Nanobody variants against the transcriptional antiterminator Rof

The target was the transcriptional antiterminator Rof from Campylobacterales.

Target sequence: MDKKYTPVPCAFYDEFEVAAVKGQICEIVYLENDVEKIIKSKIINLQTKDKEEFVILENNQKIRLDFIQLFNGESPKNKKYC

Starting nanobody, numbered sequentially along its chain: AVQLQASGGGFVQPGGSLRLSCAASGFTFSDYNFGWFRQAPGKEREFVSAILKRGGTTYYADSVKGRFTISRDNSKNTVYLQMNSLRAEDTATYYCAAWRSGRGSDTERRFYWGQGTQVTVSS

Structure prediction before any mutation:
Amino acid sequence: MDKKYTPVPCAFYDEFEVAAVKGQICEIVYLENDVEKIIKSKIINLQTKDKEEFVILENNQKIRLDFIQLFNGESPKNKKYC
Amino acid sequence: AVQLQASGGGFVQPGGSLRLSCAASGFTFSDYNFGWFRQAPGKEREFVSAILKRGGTTYYADSVKGRFTISRDNSKNTVYLQMNSLRAEDTATYYCAAWRSGRGSDTERRFYWGQGTQVTVSS
């Protein structure tokens, strides 16, 4: 059963948007099928589909934002909600 | 119509300072994020700095961090870039840009761009 999307804090979303604007190479720690994975990539876009939010990476990989555990070493748990 | 007018460029010696201004009209200023970008001849436009509407959070390219300061004055609908300790590699046309957050939308983010102002850092 797929996990229902939980919107991430606004401050966490802002980090992804600014990183995409900057063209920054980002380090992303995320869960895929309950396995922790790490990737370094630029974010080329952000996408919302069916009320779920994603980052799109250079290789066109999509990562749903609520599976992201760390973004450039920062945790979503300390980010401000809207 | 959305308009952004960048100004304040000029010639300056290395180590000098300039302050750029970006006057905005045609939209609710407080609803927008703002940024400065620059482009040297033969190079792609690159990010310099941003200031978000939410909390006024600021971001800087690594190459300018500690030397440049972005700010906004909501009463004057103006964004500023204070540039200190200027270097030859800072020579470029500087553009201000405005955008709204694209959260909740899959549409391409739209930037509104001002005309550039030239900054030349030379001995």

All structures and outcomes here were predicted by computation, not measured.

1. The first candidate made the replacements W99N, R103W and R109W in the binder's CDR3. In the starting design, our template, W99 touched target V21 and R109 touched target E17, while R103 hydrogen-bonded to target V8 and Y13 and formed a salt bridge with E53. Had these been adopted, the target would have been held more weakly, by prediction. The candidate could not be placed reliably on the target, so no contacts explained the loss.

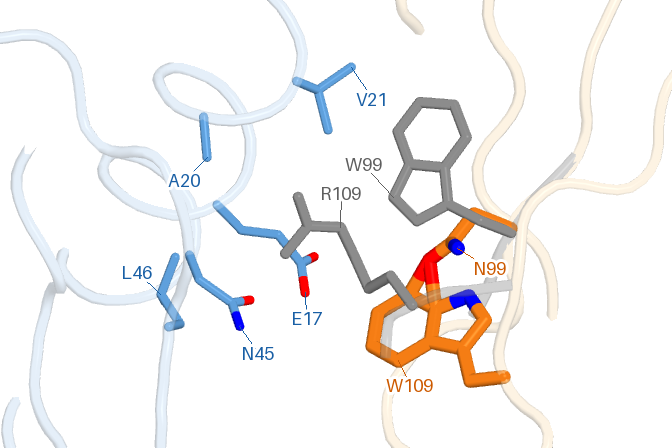
R109W and W99N, with the variant laid onto the template's pose, showing old side chains in gray, new ones in orange, and target E17, V21 and L46 in blue. Only one of the repeated predictions is pictured each time, with dashes for its possible hydrogen bonds; the discussion ignores those that don't recur across predictions.

2. Next came G102P, T107G and R109L, all in CDR3. The backbone of G102 had hydrogen-bonded to target E17, R109 had rested against the same residue, and T107 had no lasting partner. It seemed that these left predicted affinity far higher, and the candidate became the template. P102 lay against target Y13 and L46, P102 and G107 made backbone hydrogen bonds to target T48, and L109 made them to target N45 and L46. Binder W99 and S101 now bonded to target E17. A rigid proline and a flexible glycine may have helped the loop align with the target's strand, although no single replacement could be credited.

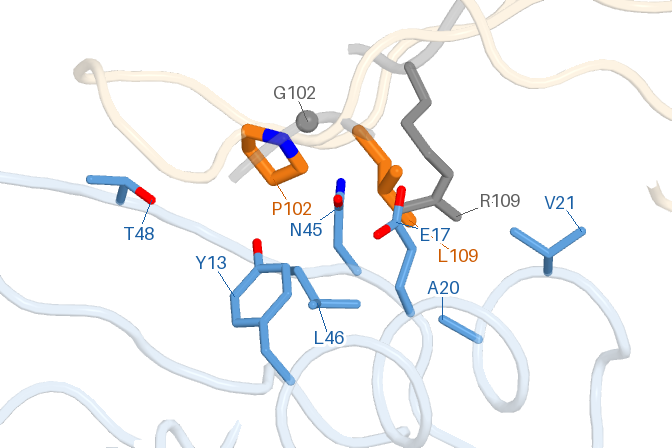
R109L and G102P beside target Y13, E17, N45, L46 and T48.

3. R103K and S105T altered the CDR3 arginine that bridged target V8, Y13 and E53, and a serine that grazed target T48. Of the two, template and candidate, neither was predicted to be the better binder, so the template stayed. K103 lay against target C10 and Y13 and kept the backbone bond to Y13. The salt bridge went, but binder G104 gained a backbone bond to target E53, perhaps compensating.

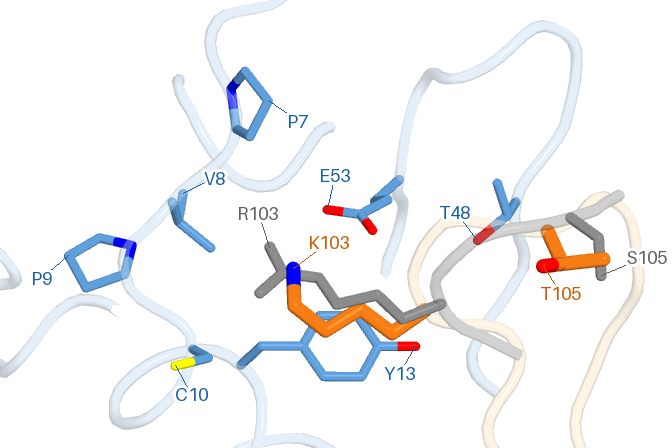
R103K and S105T near target V8, C10, Y13, T48 and E53.

4. This candidate combined R54H in CDR2 with R103W. R54 had touched target C10 and paired with D14, much as R103 paired with target E53. Had it been adopted, the modelled hold on the target would have been weaker. H54 hydrogen-bonded to target D14, and W103 spread over target V8, C10, Y13 and E53. Neither formed a salt bridge, suggesting that extra packing did not make up for lost positive charge near these acids.

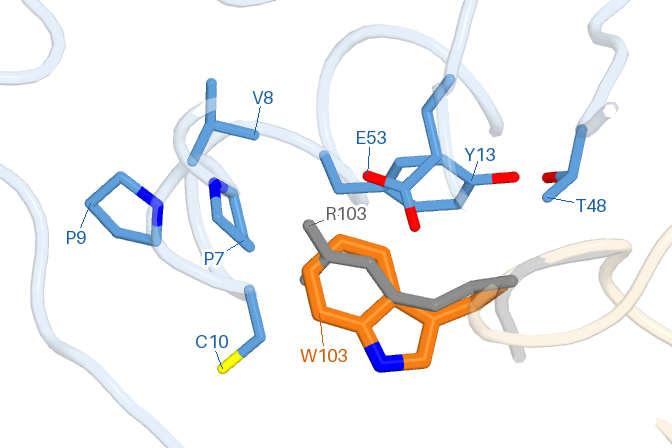
R103W among target V8, C10, Y13 and E53.

5. S101F and D106Q followed in CDR3. S101 had hydrogen-bonded to target E17, while D106 touched target K49 and bonded to the backbone of D50, close to that residue's negative charge. The pair appeared to leave computed affinity far lower. Q106 kept its partners without the repulsion. F101 reached target Y13 and L46, but binder P102 and L109 lost their packing against L46, and R103 lost its backbone bond to Y13. The ring probably crowded its own neighbours.

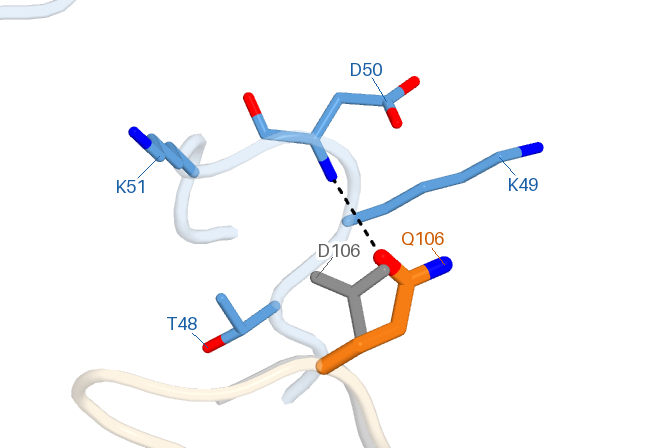
D106Q beside target T48, K49, D50 and K51.

6. S101R and S105T replaced the serines that bonded to target E17 and brushed target T48, respectively. Between template and candidate, the better predicted binder was the template. R101 formed salt bridges with target D14 and E17 and leaned on Y13, while T105 stayed peripheral. Binder R103 again lost its backbone bond to target Y13, so bulk at 101 may have disturbed the loop even when the charge was suitable.

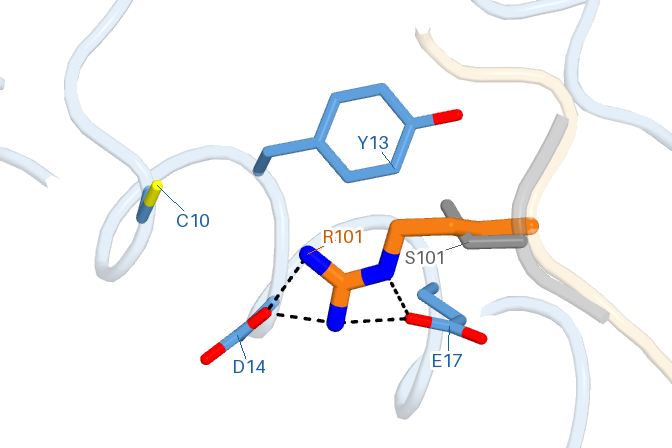
S101R with target C10, Y13, D14 and E17.

7. S105H and L109M came next. S105 had only skimmed target T48, whereas L109 rested on target L46 and made backbone bonds to N45 and L46. With these adopted, the target was expected to be held more tightly, and both entered the template. M109 touched target E17 and N45, binder E108 reached target I56, and S101 lost its bond to target E17. H105 remained marginal, so flexible methionine fitting between helix and strand was a plausible cause, though it was not tested alone.

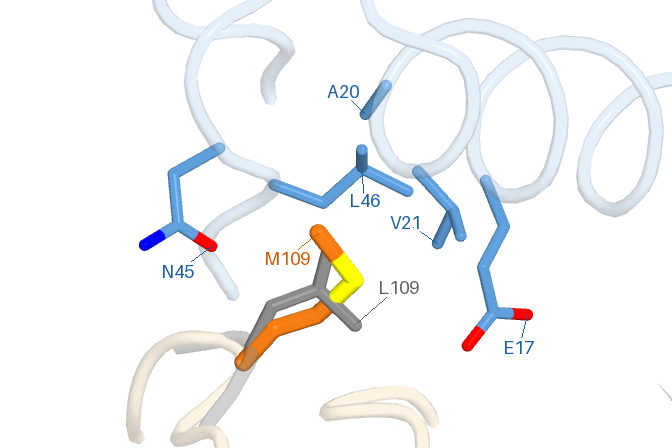
L109M near target E17, V21, N45 and L46.

8. G55E changed a CDR2 position with no persistent target contact, and F111L changed a CDR3 residue lying on target V21. It seemed that they left predicted affinity higher, and both were carried forward. L111 still covered target V21, and E55 found no steady partner. Binder Y59 and S101 gained hydrogen bonds to target E15 and E17, respectively, and P102 settled against target Y13. The smaller leucine may have seated the binder better on the helix, but a contribution from E55 could not be excluded.

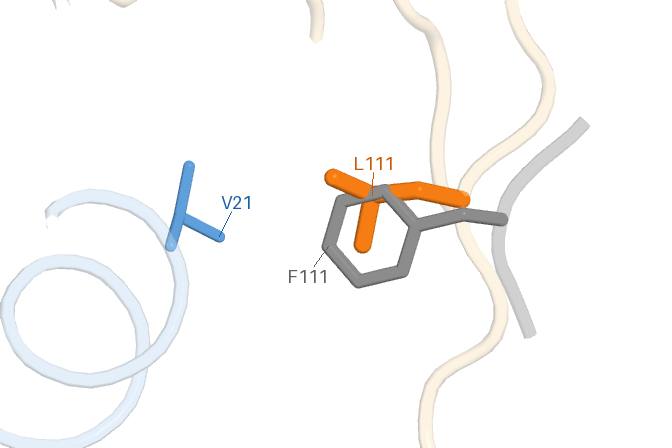
F111L beside target V21.

9. R103I and M109Y replaced the arginine linking target V8, Y13 and E53, and the methionine that by now touched target V21 and bonded to N45 and L46. Of the two designs, the template was by far the better binder in the model. I103 retained only packing with target Y13, while Y109 lay along target N45 and L46 without touching V21. Isoleucine's side chain can form neither hydrogen bonds nor salt bridges, which likely contributed.

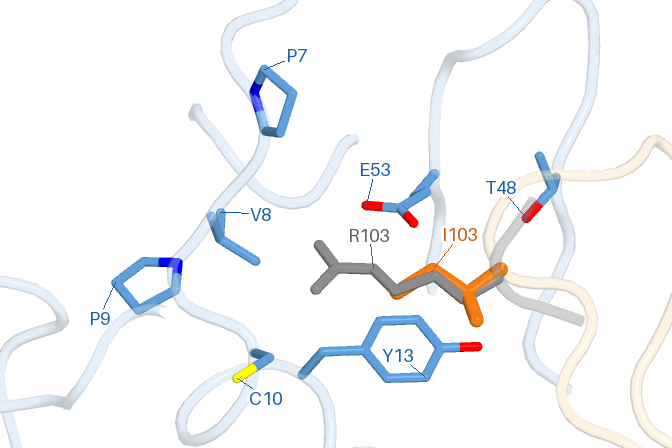
R103I among target V8, Y13 and E53.

10. The next candidate carried Y59D in CDR2 and D106Y. Y59 had bonded to target E15 and touched V18, and D106 had met target K49 and D50. Had these been adopted, the target would have been held about as tightly, by prediction, and the template was retained. D59 still touched target V18 and formed a salt bridge with K22, possibly trading one polar contact for another. Y106 kept only the contact with target K49, shedding both a hydrogen bond and a repulsion.

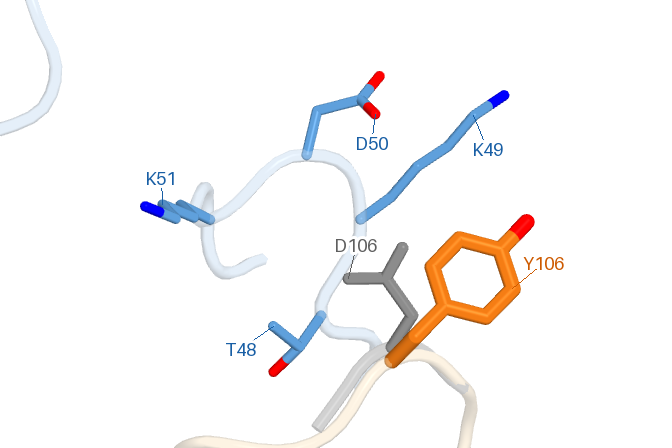
D106Y near target K49 and D50.

11. S101Y and D106R revisited the serine bonded to target E17 and the aspartate beside target K49 and D50. These appeared to leave modelled affinity lower. Both new side chains made only glancing contact. Binder P102 lost its contacts with target L46 and T48, and R103 lost its backbone bond to target Y13. As with phenylalanine and arginine, a large residue at 101 seemed to displace its neighbours.

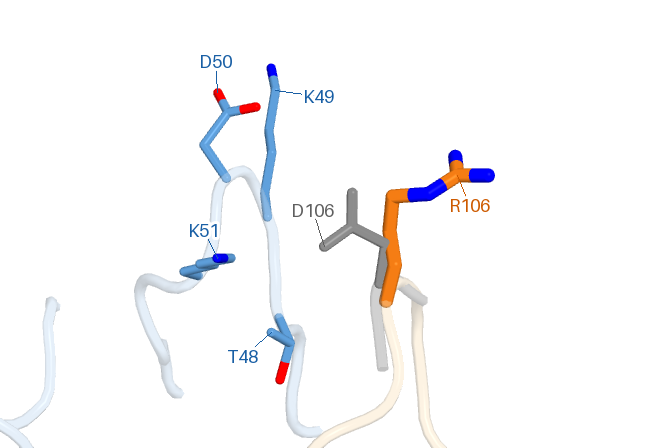
D106R alongside target T48, K49 and D50.

12. R54K and W99R changed the arginine at target C10 and D14, and the tryptophan that bonded to target E17 and covered V21. Of template and candidate, the template was predicted to bind far better. R99 formed a salt bridge with target E17 and still touched V21, but K54 merely brushed target C82. Binder L52, Y59 and S101 also lost contacts along the target's helix. Matching charge was apparently no substitute for shape, though the blame could not be divided.

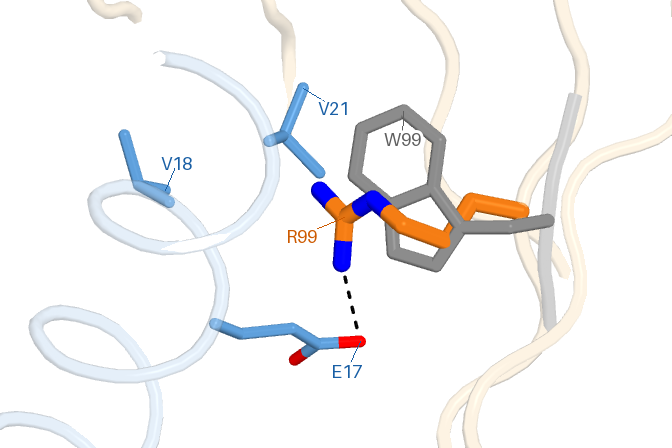
W99R with target E17, V18 and V21.

13. R103L and L111Y exchanged the arginine at target V8, Y13 and E53, and the leucine on target V21. Had they been adopted, the predicted grip on the target would have been far weaker. Y111 stayed on target V21, but L103 had no stable contact, and binder P102 slipped off target Y13 and L46. This echoed the isoleucine result, suggesting that a purely hydrophobic side chain suited 103 poorly, although the ring at 111 may also have mattered.

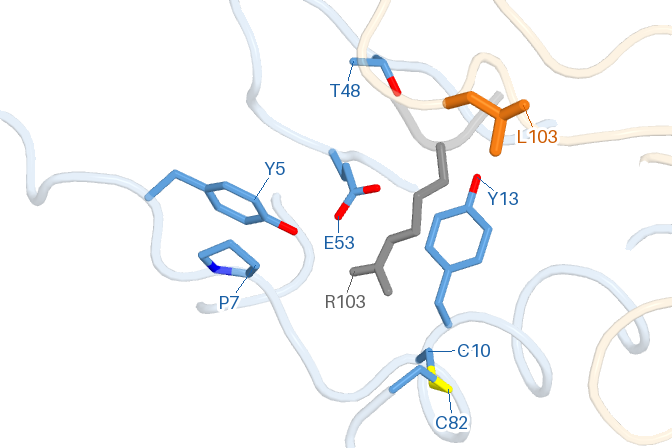
R103L near target Y5, C10, Y13 and E53.

14. G104Y and D106R altered a CDR3 glycine that grazed target T48 and E53, and the aspartate at target K49 and D50. They seemed to leave computed affinity about where it was, so the template stood. Y104 only skimmed target C10, and R106 target T48. The contacts of D106 thus looked dispensable, which made S101Y the likelier cause of the loss in candidate 11.

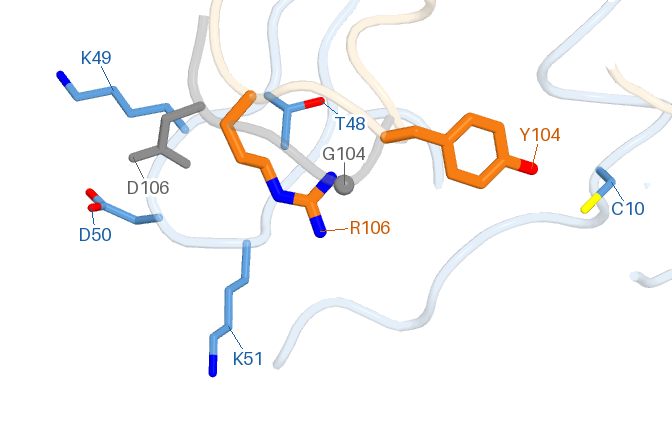
D106R and G104Y with target C10, T48, K49 and D50.

15. R54Y, R103V and G107Q replaced the arginines paired with target D14 and E53, and the glycine whose backbone bonded to that of target T48. Of the two designs, the better predicted binder was the template, by a wide margin. Q107 preserved the backbone bond, but Y54 had no lasting contact and V103 scarcely reached target T48. Losing the salt bridges was a likely cause, though glycine's flexibility may have been missed too.

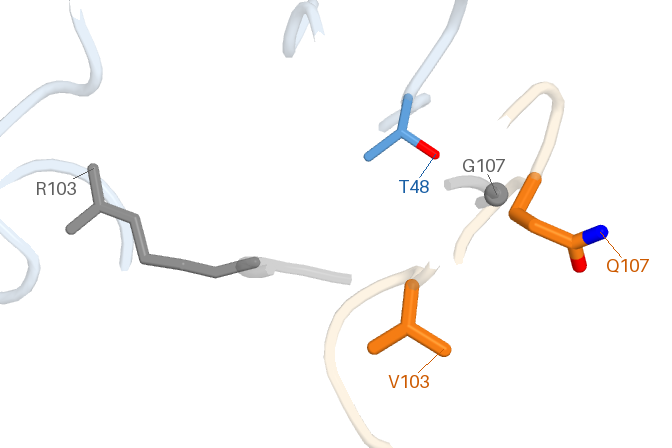
R103V and G107Q near target T48, with the template laid onto the candidate's pose.

16. H105N, D106N and E108T all lay in CDR3. H105 had brushed target T48, D106 had met target K49 and D50, and E108 had rested on target N45, Q47 and I56. Had they been adopted, the target would have been held about equally tightly in the model, and the template remained. N105 stayed marginal, N106 kept the bond to the backbone of target D50, and T108 touched target N45, L46 and Q47. Negative charge seemed unnecessary along this stretch of the binder.

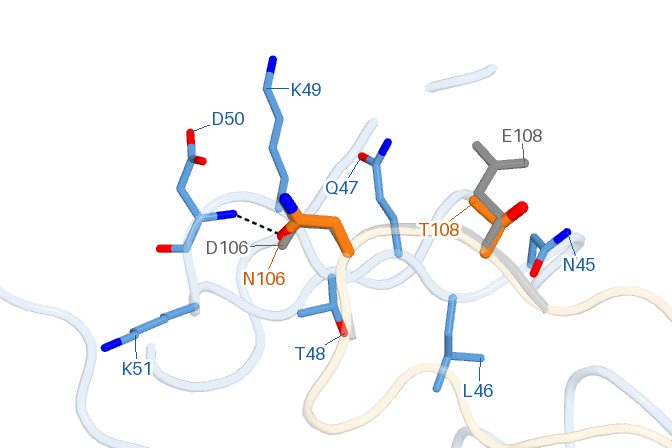
E108T and D106N beside target N45, L46, Q47, K49 and D50.

The best design overall was candidate 8, predicted to bind far better than the start. It carried G55E, G102P, S105H, T107G, R109M and F111L.

Final sequence: AVQLQASGGGFVQPGGSLRLSCAASGFTFSDYNFGWFRQAPGKEREFVSAILKREGTTYYADSVKGRFTISRDNSKNTVYLQMNSLRAEDTATYYCAAWRSPRGHDGEMRLYWGQGTQVTVSS

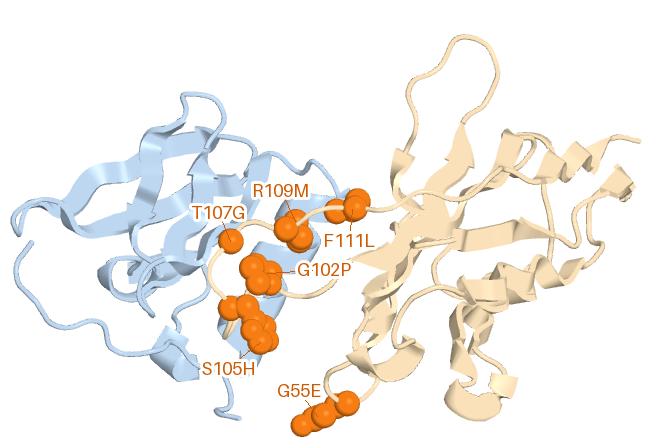
The whole final complex, with the target pale blue, the binder pale orange, and side chains that differ from the start as orange spheres.

The predictions favored a binder that engaged both the target's helix and its nearby strand. On the helix, hydrophobic binder residues F37, F47, W99, M109 and L111 surrounded target V21, while L52 and Y59 covered target V18, and N33, W99 and S101 hydrogen-bonded to target E17. Along the strand, the preferred combination was proline at 102, glycine at 107 and methionine at 109, whose backbones bonded to target N45, L46 and T48.

They also favored arginine at binder 54, facing target D14, and a long, positive side chain at 103, near target Y13 and E53, where lysine appeared acceptable. Binder positions 59, 104 to 106 and 108 tolerated change in some combinations. The choices to avoid, judged always alongside other replacements, were bulk at 101, hydrophobic residues at 103, and giving up R54 or W99.